# Substitutions in a minibinder against a bacterial NAD(P)-binding domain-containing protein

The starting design was a 66-residue minibinder that lay against its target, a bacterial NAD(P)-binding domain-containing protein, mainly through one helix and one strand.

Target sequence: MKIVIIGGTGLIGSNVTNKLRQLGHTVIAGSPSTGINALTGEGLSDALENADVVVDLSNSPSFEDGPAIQFFQTVGRNILSAERNAGVKHHVILSIVGTHLMEGMGYMRAKKIQEDLVKSSGLPYTIVRSTLFFWKF

Starting design: ESEFRRWVRALGFDPDNPPLDELREIYADAVATVLVRAVLGPGRLPSRAVQEGGIPVEIESRPAPQ

Backbone model:
């Protein structure tokens, strides 16, 4: 398969990239440093050409709910639009356990909005929710 | 007690002196393993909680229409 990983040069993204490449898949690790910027749209359509799956591991640089909401809406719309245009068949995101229970809590509201954008996209999707962590690391 | 401290203790580490670099790697490996499974077999993952590396994980998916 061809997999495109947005945020693919970060902690989790590099691990996913390595595991999928070891299994013999073609993986594009997308980040601004590799010429793929989901916030601006730079490099998205070229990267998604013939892609089977997109994994979105991007994260807002701000934990404030306004800027975080803007980030996830902009990035989500740019990625999902490019996926529809390219005929990508599966969208995967990493989210947080409890977004539906804690949506009044700033950043968790932004994550809930990200999840809802994915759920309303019309694309097949998987939402992986972890407990714990990704603010503490 | 926080979920972070419970996790540290469940792995056999001291939550008052957690080895943060090692915990980062354990967390990344556990989450990446679940993400790889989601990429390779989206319709085969259970929707209930799955624990990897001692981390509870939830999966919600909608497969392609047949």
């Amino acid at each position: 398969m061809k997999i495109v990983i947005i945020g693919g040069t970060g902690l989790i993204g590099s691990n996913v990239t390595n595991k999928l490449r070891q299994l013999g898949h073609t993986v594009i690790a997308g980040s601004p440093s590799t010429g793929i910027n989901a916030l601006t749209g730079e490099g998205l359509s070229d990267a998604l050409e013939n892609a089977d799956v997109v994994v979105d591991l991007s994260n807002s640089p701000s934990f404030e709910d306004g800027p975080a909401i803007q980030f996830f809406q902009t990035v989500g719309r740019n990625i999902l639009s490019a996926e529809r245009n390219a005929g990508v068949k599966h969208h995967v995101i990493l989210s947080i356990v409890g977004t539906h229970l804690m949506e009044g809590m700033g950043y968790m509201r932004a994550k809930k909005i990200q999840e809802d954008l994915v759920k309303s996209s019309g694309l097949p999707y998987t939402i992986v929710r972890s407990t714990l962590f990704f603010w503490k690391f | 007690e926080s979920e972070f401290r419970r996790w540290v203790r469940a792995l056999g580490f001291d939550p008052d002196n957690p080895p943060l670099d090692e915990l980062r790697e354990i967390y990344a490996d556990a989450v990446a393993t679940v993400l790889v499974r989601a990429v390779l077999g989206p319709g085969r993952l259970p929707s209930r909680a799955v624990q990897e590396g001692g981390i509870p994980v939830e999966i919600e998916s909608r497969p392609a229409p047949q």

The binder's second helix set A28, V31, A32, L35, V36 and V39 against a largely hydrophobic surface that included target I12, V16, L20, L57 and V128. Its second strand paired with target Y125, I127, R129 and T131 through backbone hydrogen bonds, while its first helix rested near the target's C-terminus.

All structures and effects on binding described here were computed, and none was measured experimentally. Each design was made from the best one so far, called the parent, and substitutions always refer to the binder.

## 1. A32L

The predicted effect of A32L on binding was detrimental. In the second helix, alanine had fitted against target N15, V16 and K19. Leucine kept N15 and V16 but lost K19, and the salt bridge from binder D29 to target K19 also disappeared. The larger side chain probably crowded a closely fitting spot. The starting design remained the parent.

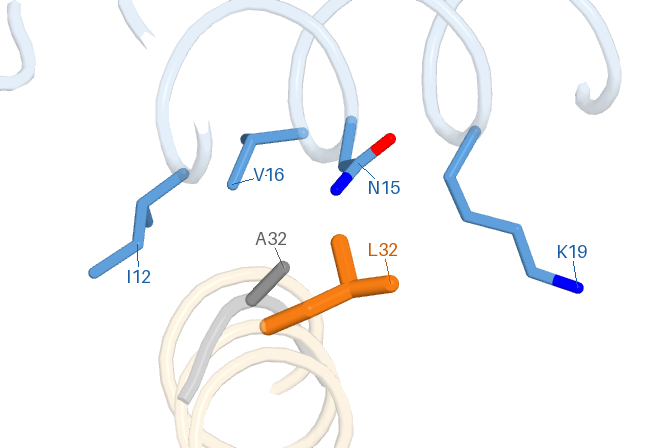
A32L is shown with target I12, N15, V16 and K19, with the old side chain in gray, the new one in orange and target residues in blue. Only one of the repeated predictions is pictured each time, with dashes for its possible hydrogen bonds; some don't hold up in repeat predictions, and the text doesn't count them.

## 2. I55V and R62K

For I55V with R62K, predicted binding was improved relative to the parent. Both lay in the second strand. Binder I55 had rested on target L132, whereas valine only grazed S130 and T131. Lysine kept the backbone pairing and packing with target Y125 but lacked arginine's hydrogen bonds to the backbone of target K119 and L123.

These local losses did not explain the gain, although a new hydrogen bond from binder Y27 to the target T131 backbone may have contributed. Neither substitution was tested alone, and both were carried forward.

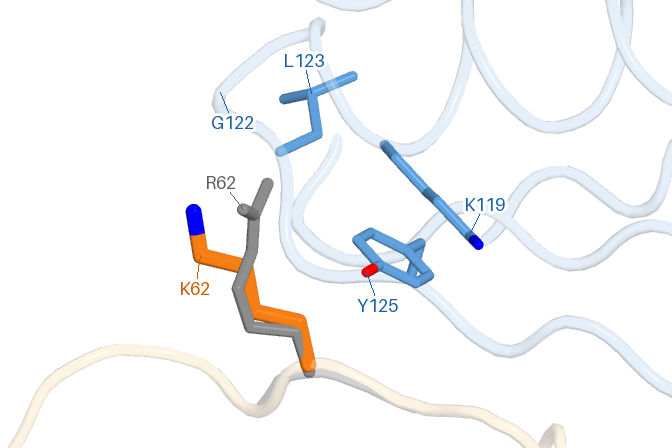
R62K is shown with target K119, G122, L123 and Y125.

## 3. D29T

According to the model, D29T likely had little effect on binding. This second-helix position exchanged a salt bridge with target K19 for a hydrogen bond to target N15, so one polar interaction may have compensated for the other. The parent kept D29.

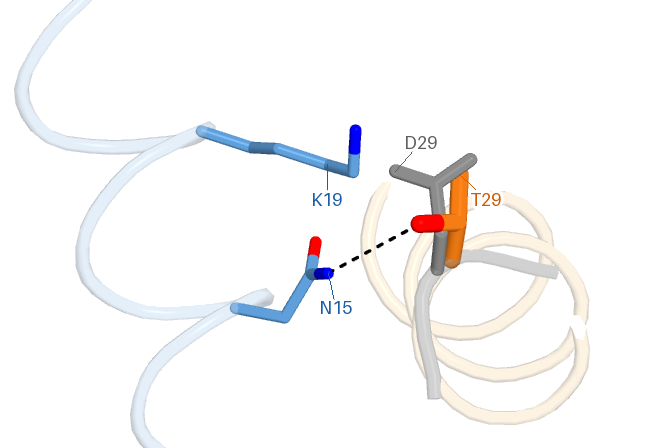
D29T is shown beside target N15 and K19.

## 4. L20G

Judged against the parent, L20G conferred greatly diminished predicted binding. Binder L20, in the second helix, had only brushed target W135, and glycine made no lasting contact. That small loss seemed insufficient to explain the result.

Glycine favors helices poorly and leaves a gap where leucine stood, so it may have loosened the binder's own fold. Consistent with this, the first helix shifted onto target F63, M102 and M105, and binder P56 lost its hydrogen bonds to target T131. The substitution was dropped.

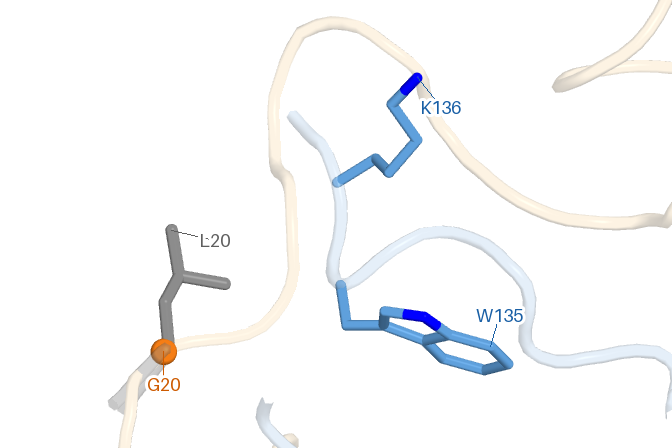
L20G is shown with target W135 and K136.

## 5. E58T and S61G

The variant with E58T and S61G was predicted to be a weaker binder than its parent. Threonine preserved the strand's backbone pairing with target R129 but gave up glutamate's salt bridge to that residue and its packing against target V97. Glycine removed the side chain that had rested on target T126. Lost side-chain contacts or a more flexible strand could have been responsible, but the two substitutions were not separated. Neither was kept.

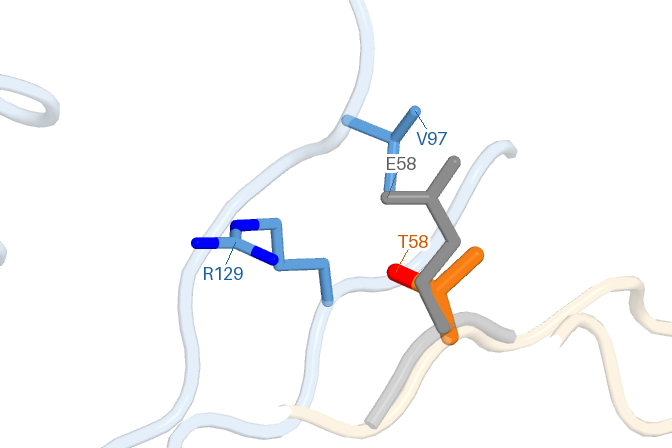
E58T is shown beside target V97 and R129.

## 6. E3F and L23Y

The modeled effect of E3F with L23Y on binding was strongly detrimental. In the first helix, E3 had lain against target T131 and L132, while phenylalanine settled among target F63, M105, Y107 and M108. In the second helix, binder L23 had made no consistent contact, and tyrosine scarcely reached target W135.

Binder Y27 lost its hydrogen bond to target S130, and binder P56 its backbone pairing with target T131. The new hydrophobic contacts may therefore have come at the expense of the existing interface. The parent was retained.

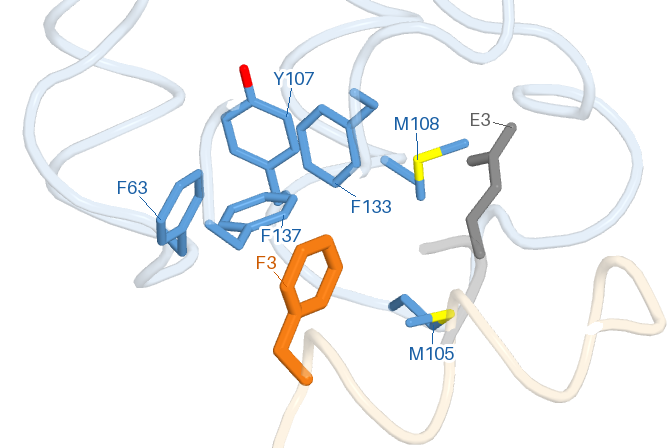
E3F is shown with target F63, M105, Y107 and M108, with the old binder laid onto the new pose.

## 7. P42Q and P56R

With P42Q and P56R, computed binding improved over the parent. In the loop after the second helix, glutamine touched target M1 and H90 only lightly, where proline had packed against H90. In the strand, arginine reproduced proline's hydrogen bonds and packing with target T131.

The gains appeared elsewhere, as hydrogen bonds from the binder G43 backbone to target H90 and from binder S61 to target T126, although some other contacts were lost. Replacing the prolines may have let the backbone settle differently, but neither substitution could be credited alone. This design became the parent.

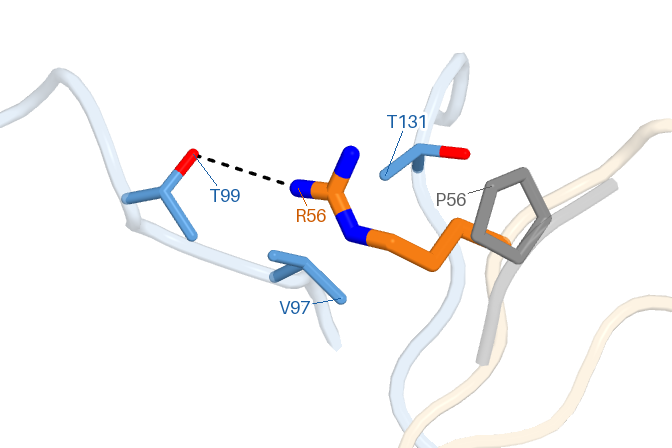
P56R is shown with target V97, T99 and T131.

## 8. Y27D and S61Q

The model indicated that Y27D with S61Q likely diminished binding by a large margin. From the second helix, Y27 had hydrogen-bonded to target S130 and leaned on L132, whereas aspartate made only marginal contact with target T131. In the strand, glutamine replaced serine's hydrogen bond to target T126 with packing. The first helix also moved toward target M102, M105 and M108. Placing a short, charged group where an aromatic ring had covered hydrophobic surface was a plausible cause, though this pair alone could not establish it. The design was set aside.

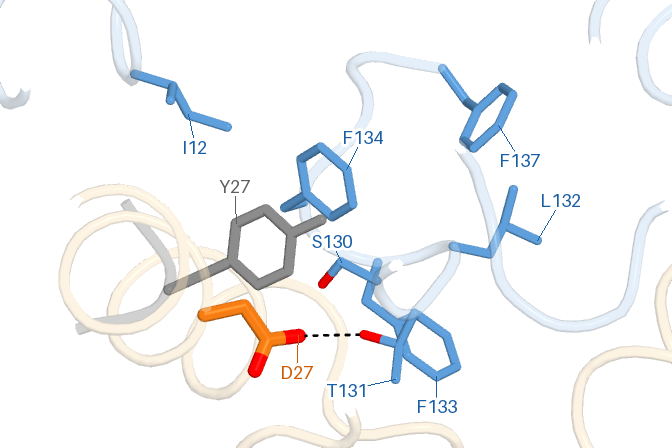
Y27D is shown with target I12, S130, T131, L132 and nearby phenylalanines.

## 9. R24F and L35W

Compared with the parent, R24F with L35W gave much poorer predicted binding. Both lay in the second helix. Phenylalanine kept arginine's contact with target L11 and exchanged target W135 for F134 and K136. Binder L35 had nestled among target V16, L57 and V128, and tryptophan additionally reached target V55, V92, I93 and L94.

Meanwhile, binder E3 lost its hold on target T131 and L132. The bulky indole may have wedged the helix out of position despite touching more residues, but a contribution from R24F could not be excluded. Both were discarded.

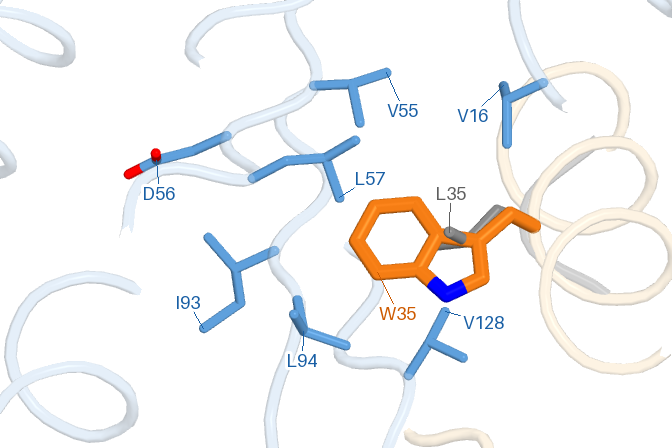
L35W is shown among target V16, V55, L57, I93, L94 and V128.

## 10. V57F

The V57F variant was modeled as neither a stronger nor a weaker binder than the parent. Valine had skimmed target V128, R129 and S130 from the strand, and phenylalanine packed more fully against V128 and S130. Binder E3 lost its contacts with target T131 and L132, which may have offset the added packing. V57 stayed.

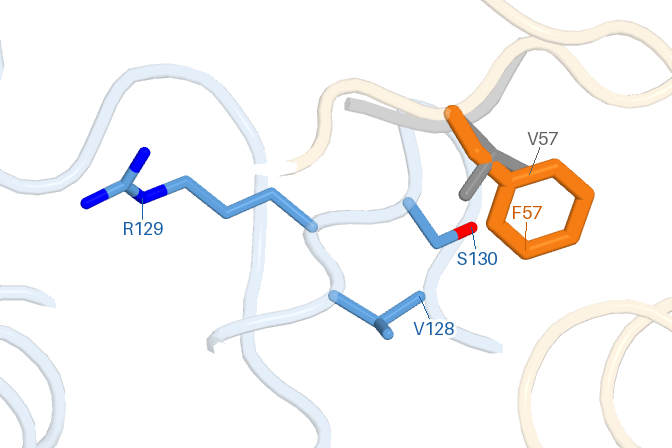
V57F is shown beside target V128, R129 and S130.

## 11. A64R

The expected effect of A64R on binding was neutral. In the binder's C-terminal loop, arginine kept alanine's contact with target P124 and also reached target K89, while binder S61 lost its hydrogen bond to target T126. Contact between two positively charged side chains probably offered little. The parent was unchanged.

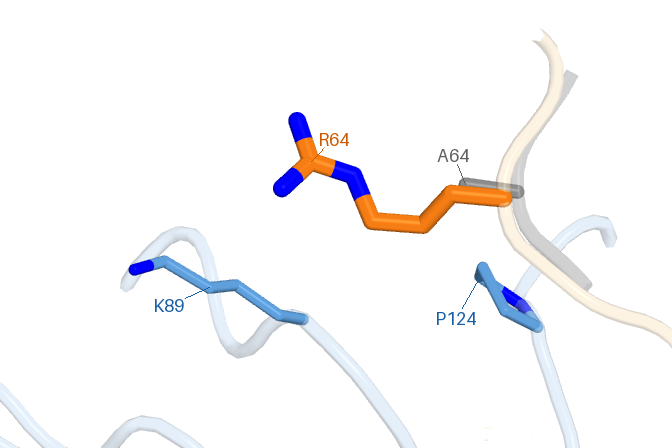
A64R is shown with target K89 and P124.

## 12. G54H

For G54H, predicted binding was essentially unchanged from the parent. Neither glycine nor histidine made persistent contact with the target from this loop position, which likely explained the tolerance. Binder Y27 gained a hydrogen bond to the target T131 backbone without evident benefit. The substitution was not kept.

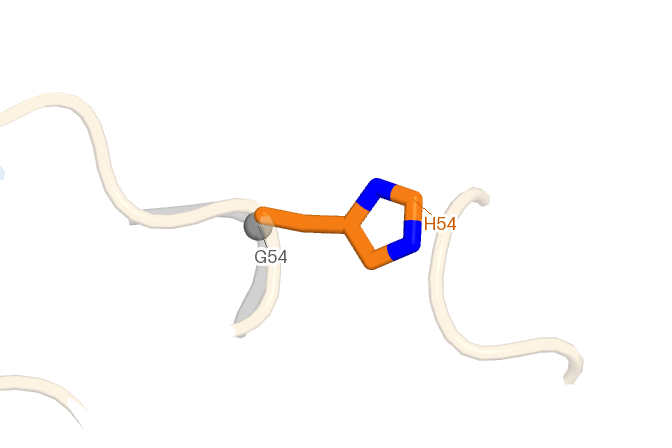
G54H is shown with no target residue close enough to be drawn.

## 13. S61Q

On its own, S61Q likely enhanced binding, according to the model. Glutamine again packed against target T126 in place of serine's hydrogen bond. Binder A38 gained contact with target V92, and binder Q42 with target V53 and H90. This packing may have outweighed the loss of binder V34's contact with target V128 and of binder E58's salt bridge to target R129. S61Q was carried forward.

Design 8 differed from this one only by Y27D, which pointed to that substitution as the source of its large predicted loss.

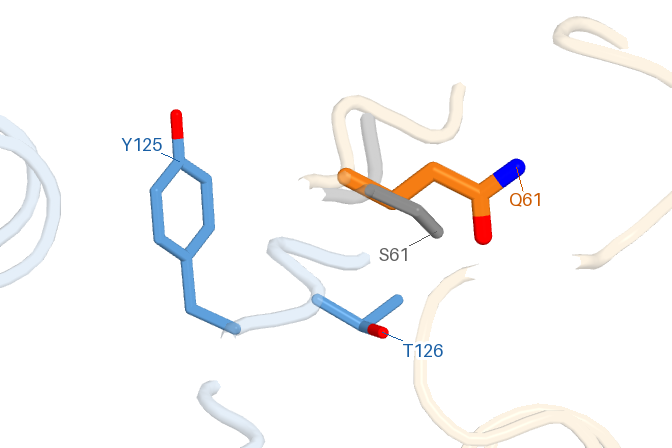
S61Q is shown beside target Y125 and T126.

## 14. D29S

Judged against the new parent, D29S conferred no appreciable change in predicted binding. Serine lost the salt bridge to target K19 and lay only just within reach of target N15 and K19. Together with D29T, this suggested that the bridge was dispensable even without a replacement hydrogen bond. The parent kept D29.

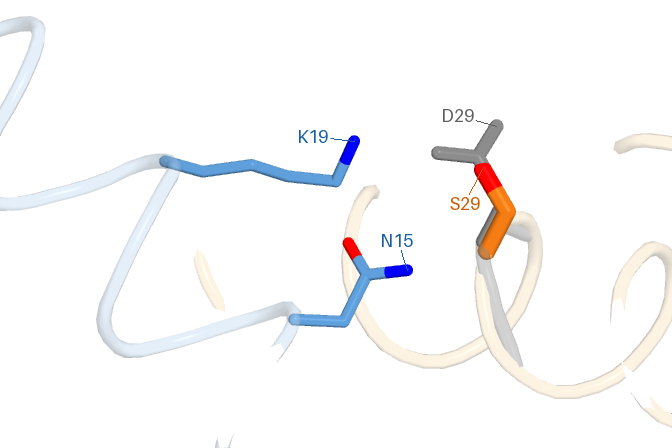
D29S is shown with target N15 and K19.

## 15. R24Q

The R24Q variant was predicted to bind about as well as the parent. Arginine had made only glancing contacts with target L11, W135 and K136, while glutamine rested against target F134. The positive charge at this second-helix position apparently contributed little. The substitution was not adopted.

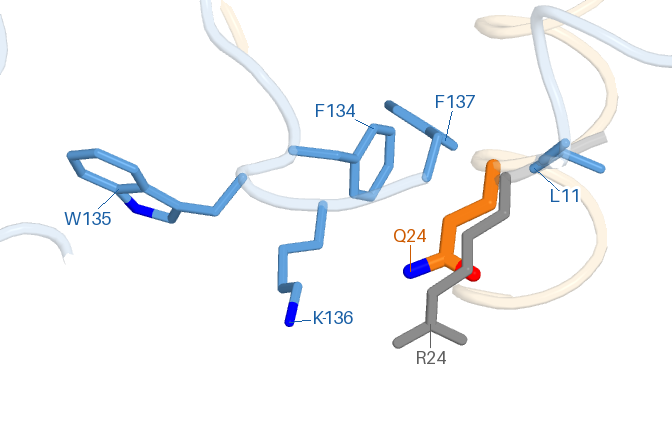
R24Q is shown with target L11, F134, W135, K136 and F137.

## 16. E60D

The computed effect of E60D on binding was neutral. Although shorter, aspartate preserved the salt bridges to target K119 and R129 and the strand's backbone pairing with target I127. Its packing moved from target K119 to R129. Either acidic side chain seemed able to serve these basic partners, and E60 stayed.

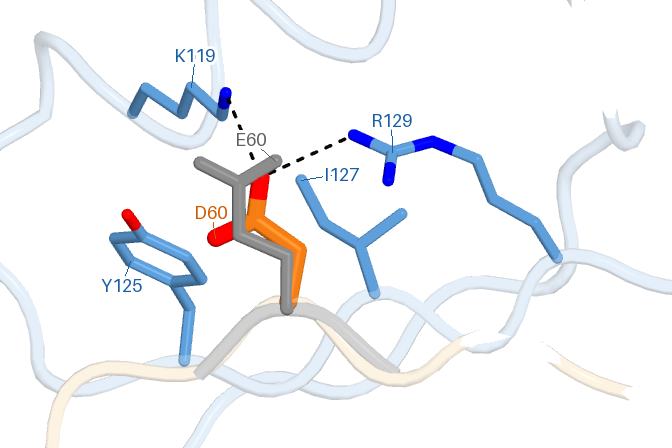
E60D is shown with target K119, Y125, I127 and R129.

## 17. F4E and Q42L

With F4E and Q42L, modeled binding was about the same as the parent's. In the first helix, glutamate lay against target W135 as phenylalanine had. In the loop, leucine kept glutamine's contact with target H90 but lost target V53. Both positions appeared tolerant of a change in polarity, although opposing effects could have canceled. Neither substitution was carried forward.

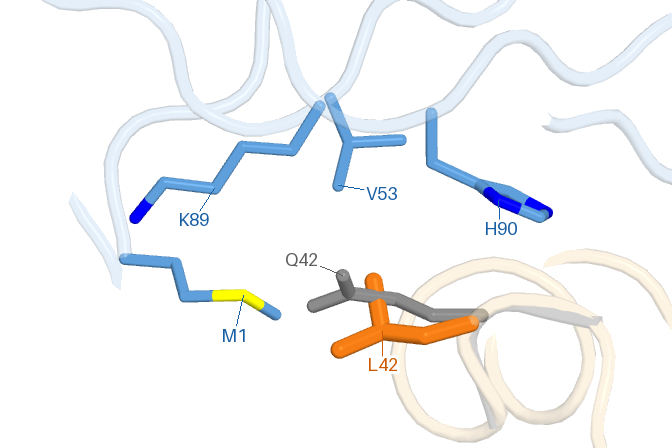
Q42L is shown with target M1, V53, K89 and H90.

## The resulting design

Design 13 was the best overall. It carried P42Q, I55V, P56R, S61Q and R62K, and its predicted binding was far better than that of the starting design, with a confidently modeled interface.

Final sequence: ESEFRRWVRALGFDPDNPPLDELREIYADAVATVLVRAVLGQGRLPSRAVQEGGVRVEIEQKPAPQ

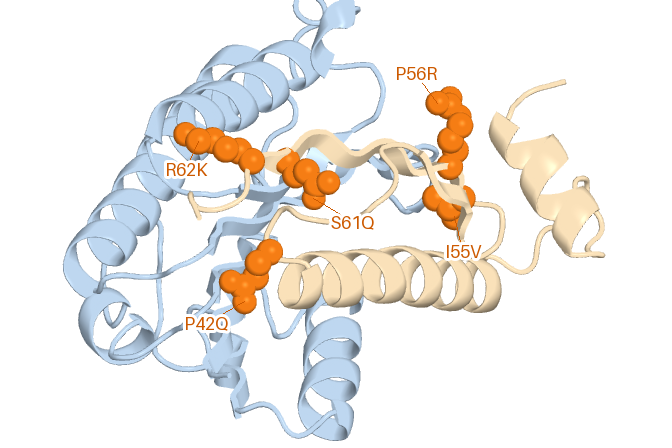
The whole final complex is shown with the target in pale blue, the binder in pale orange and the side chains that differ from the start as orange spheres.

## What the predictions favor for this target

The predictions favored a closely fitting hydrophobic helix, with alanine at binder positions 28, 32 and 38 and medium-sized aliphatic side chains at 31, 35, 36 and 39. Much of this face was never varied, so its role was inferred from contacts. Tyrosine suited binder position 27, offering a ring for target L132 and a hydrogen bond for target S130.

The other main element was a strand paired with the target backbone through binder positions 56, 58, 60 and 62. Either acidic residue at 60 complemented target K119 and R129, and glutamine was preferred to serine at 61, beside target T126. Valine at 55 with lysine at 62, and glutamine at 42 with arginine at 56, were favored as pairs. Binder positions 24, 29, 54, 57 and 64 tolerated the single substitutions tried, without benefit.

The predictions argued against leucine at binder position 32, aspartate at 27 and glycine at 20, even though position 20 hardly met the target. They also disfavored E58T with S61G, and the aromatic pairs E3F with L23Y and R24F with L35W. Added bulk often brought new contacts without better predicted binding, and the favored designs left the helix face intact while adjusting the strand and the loop after the helix.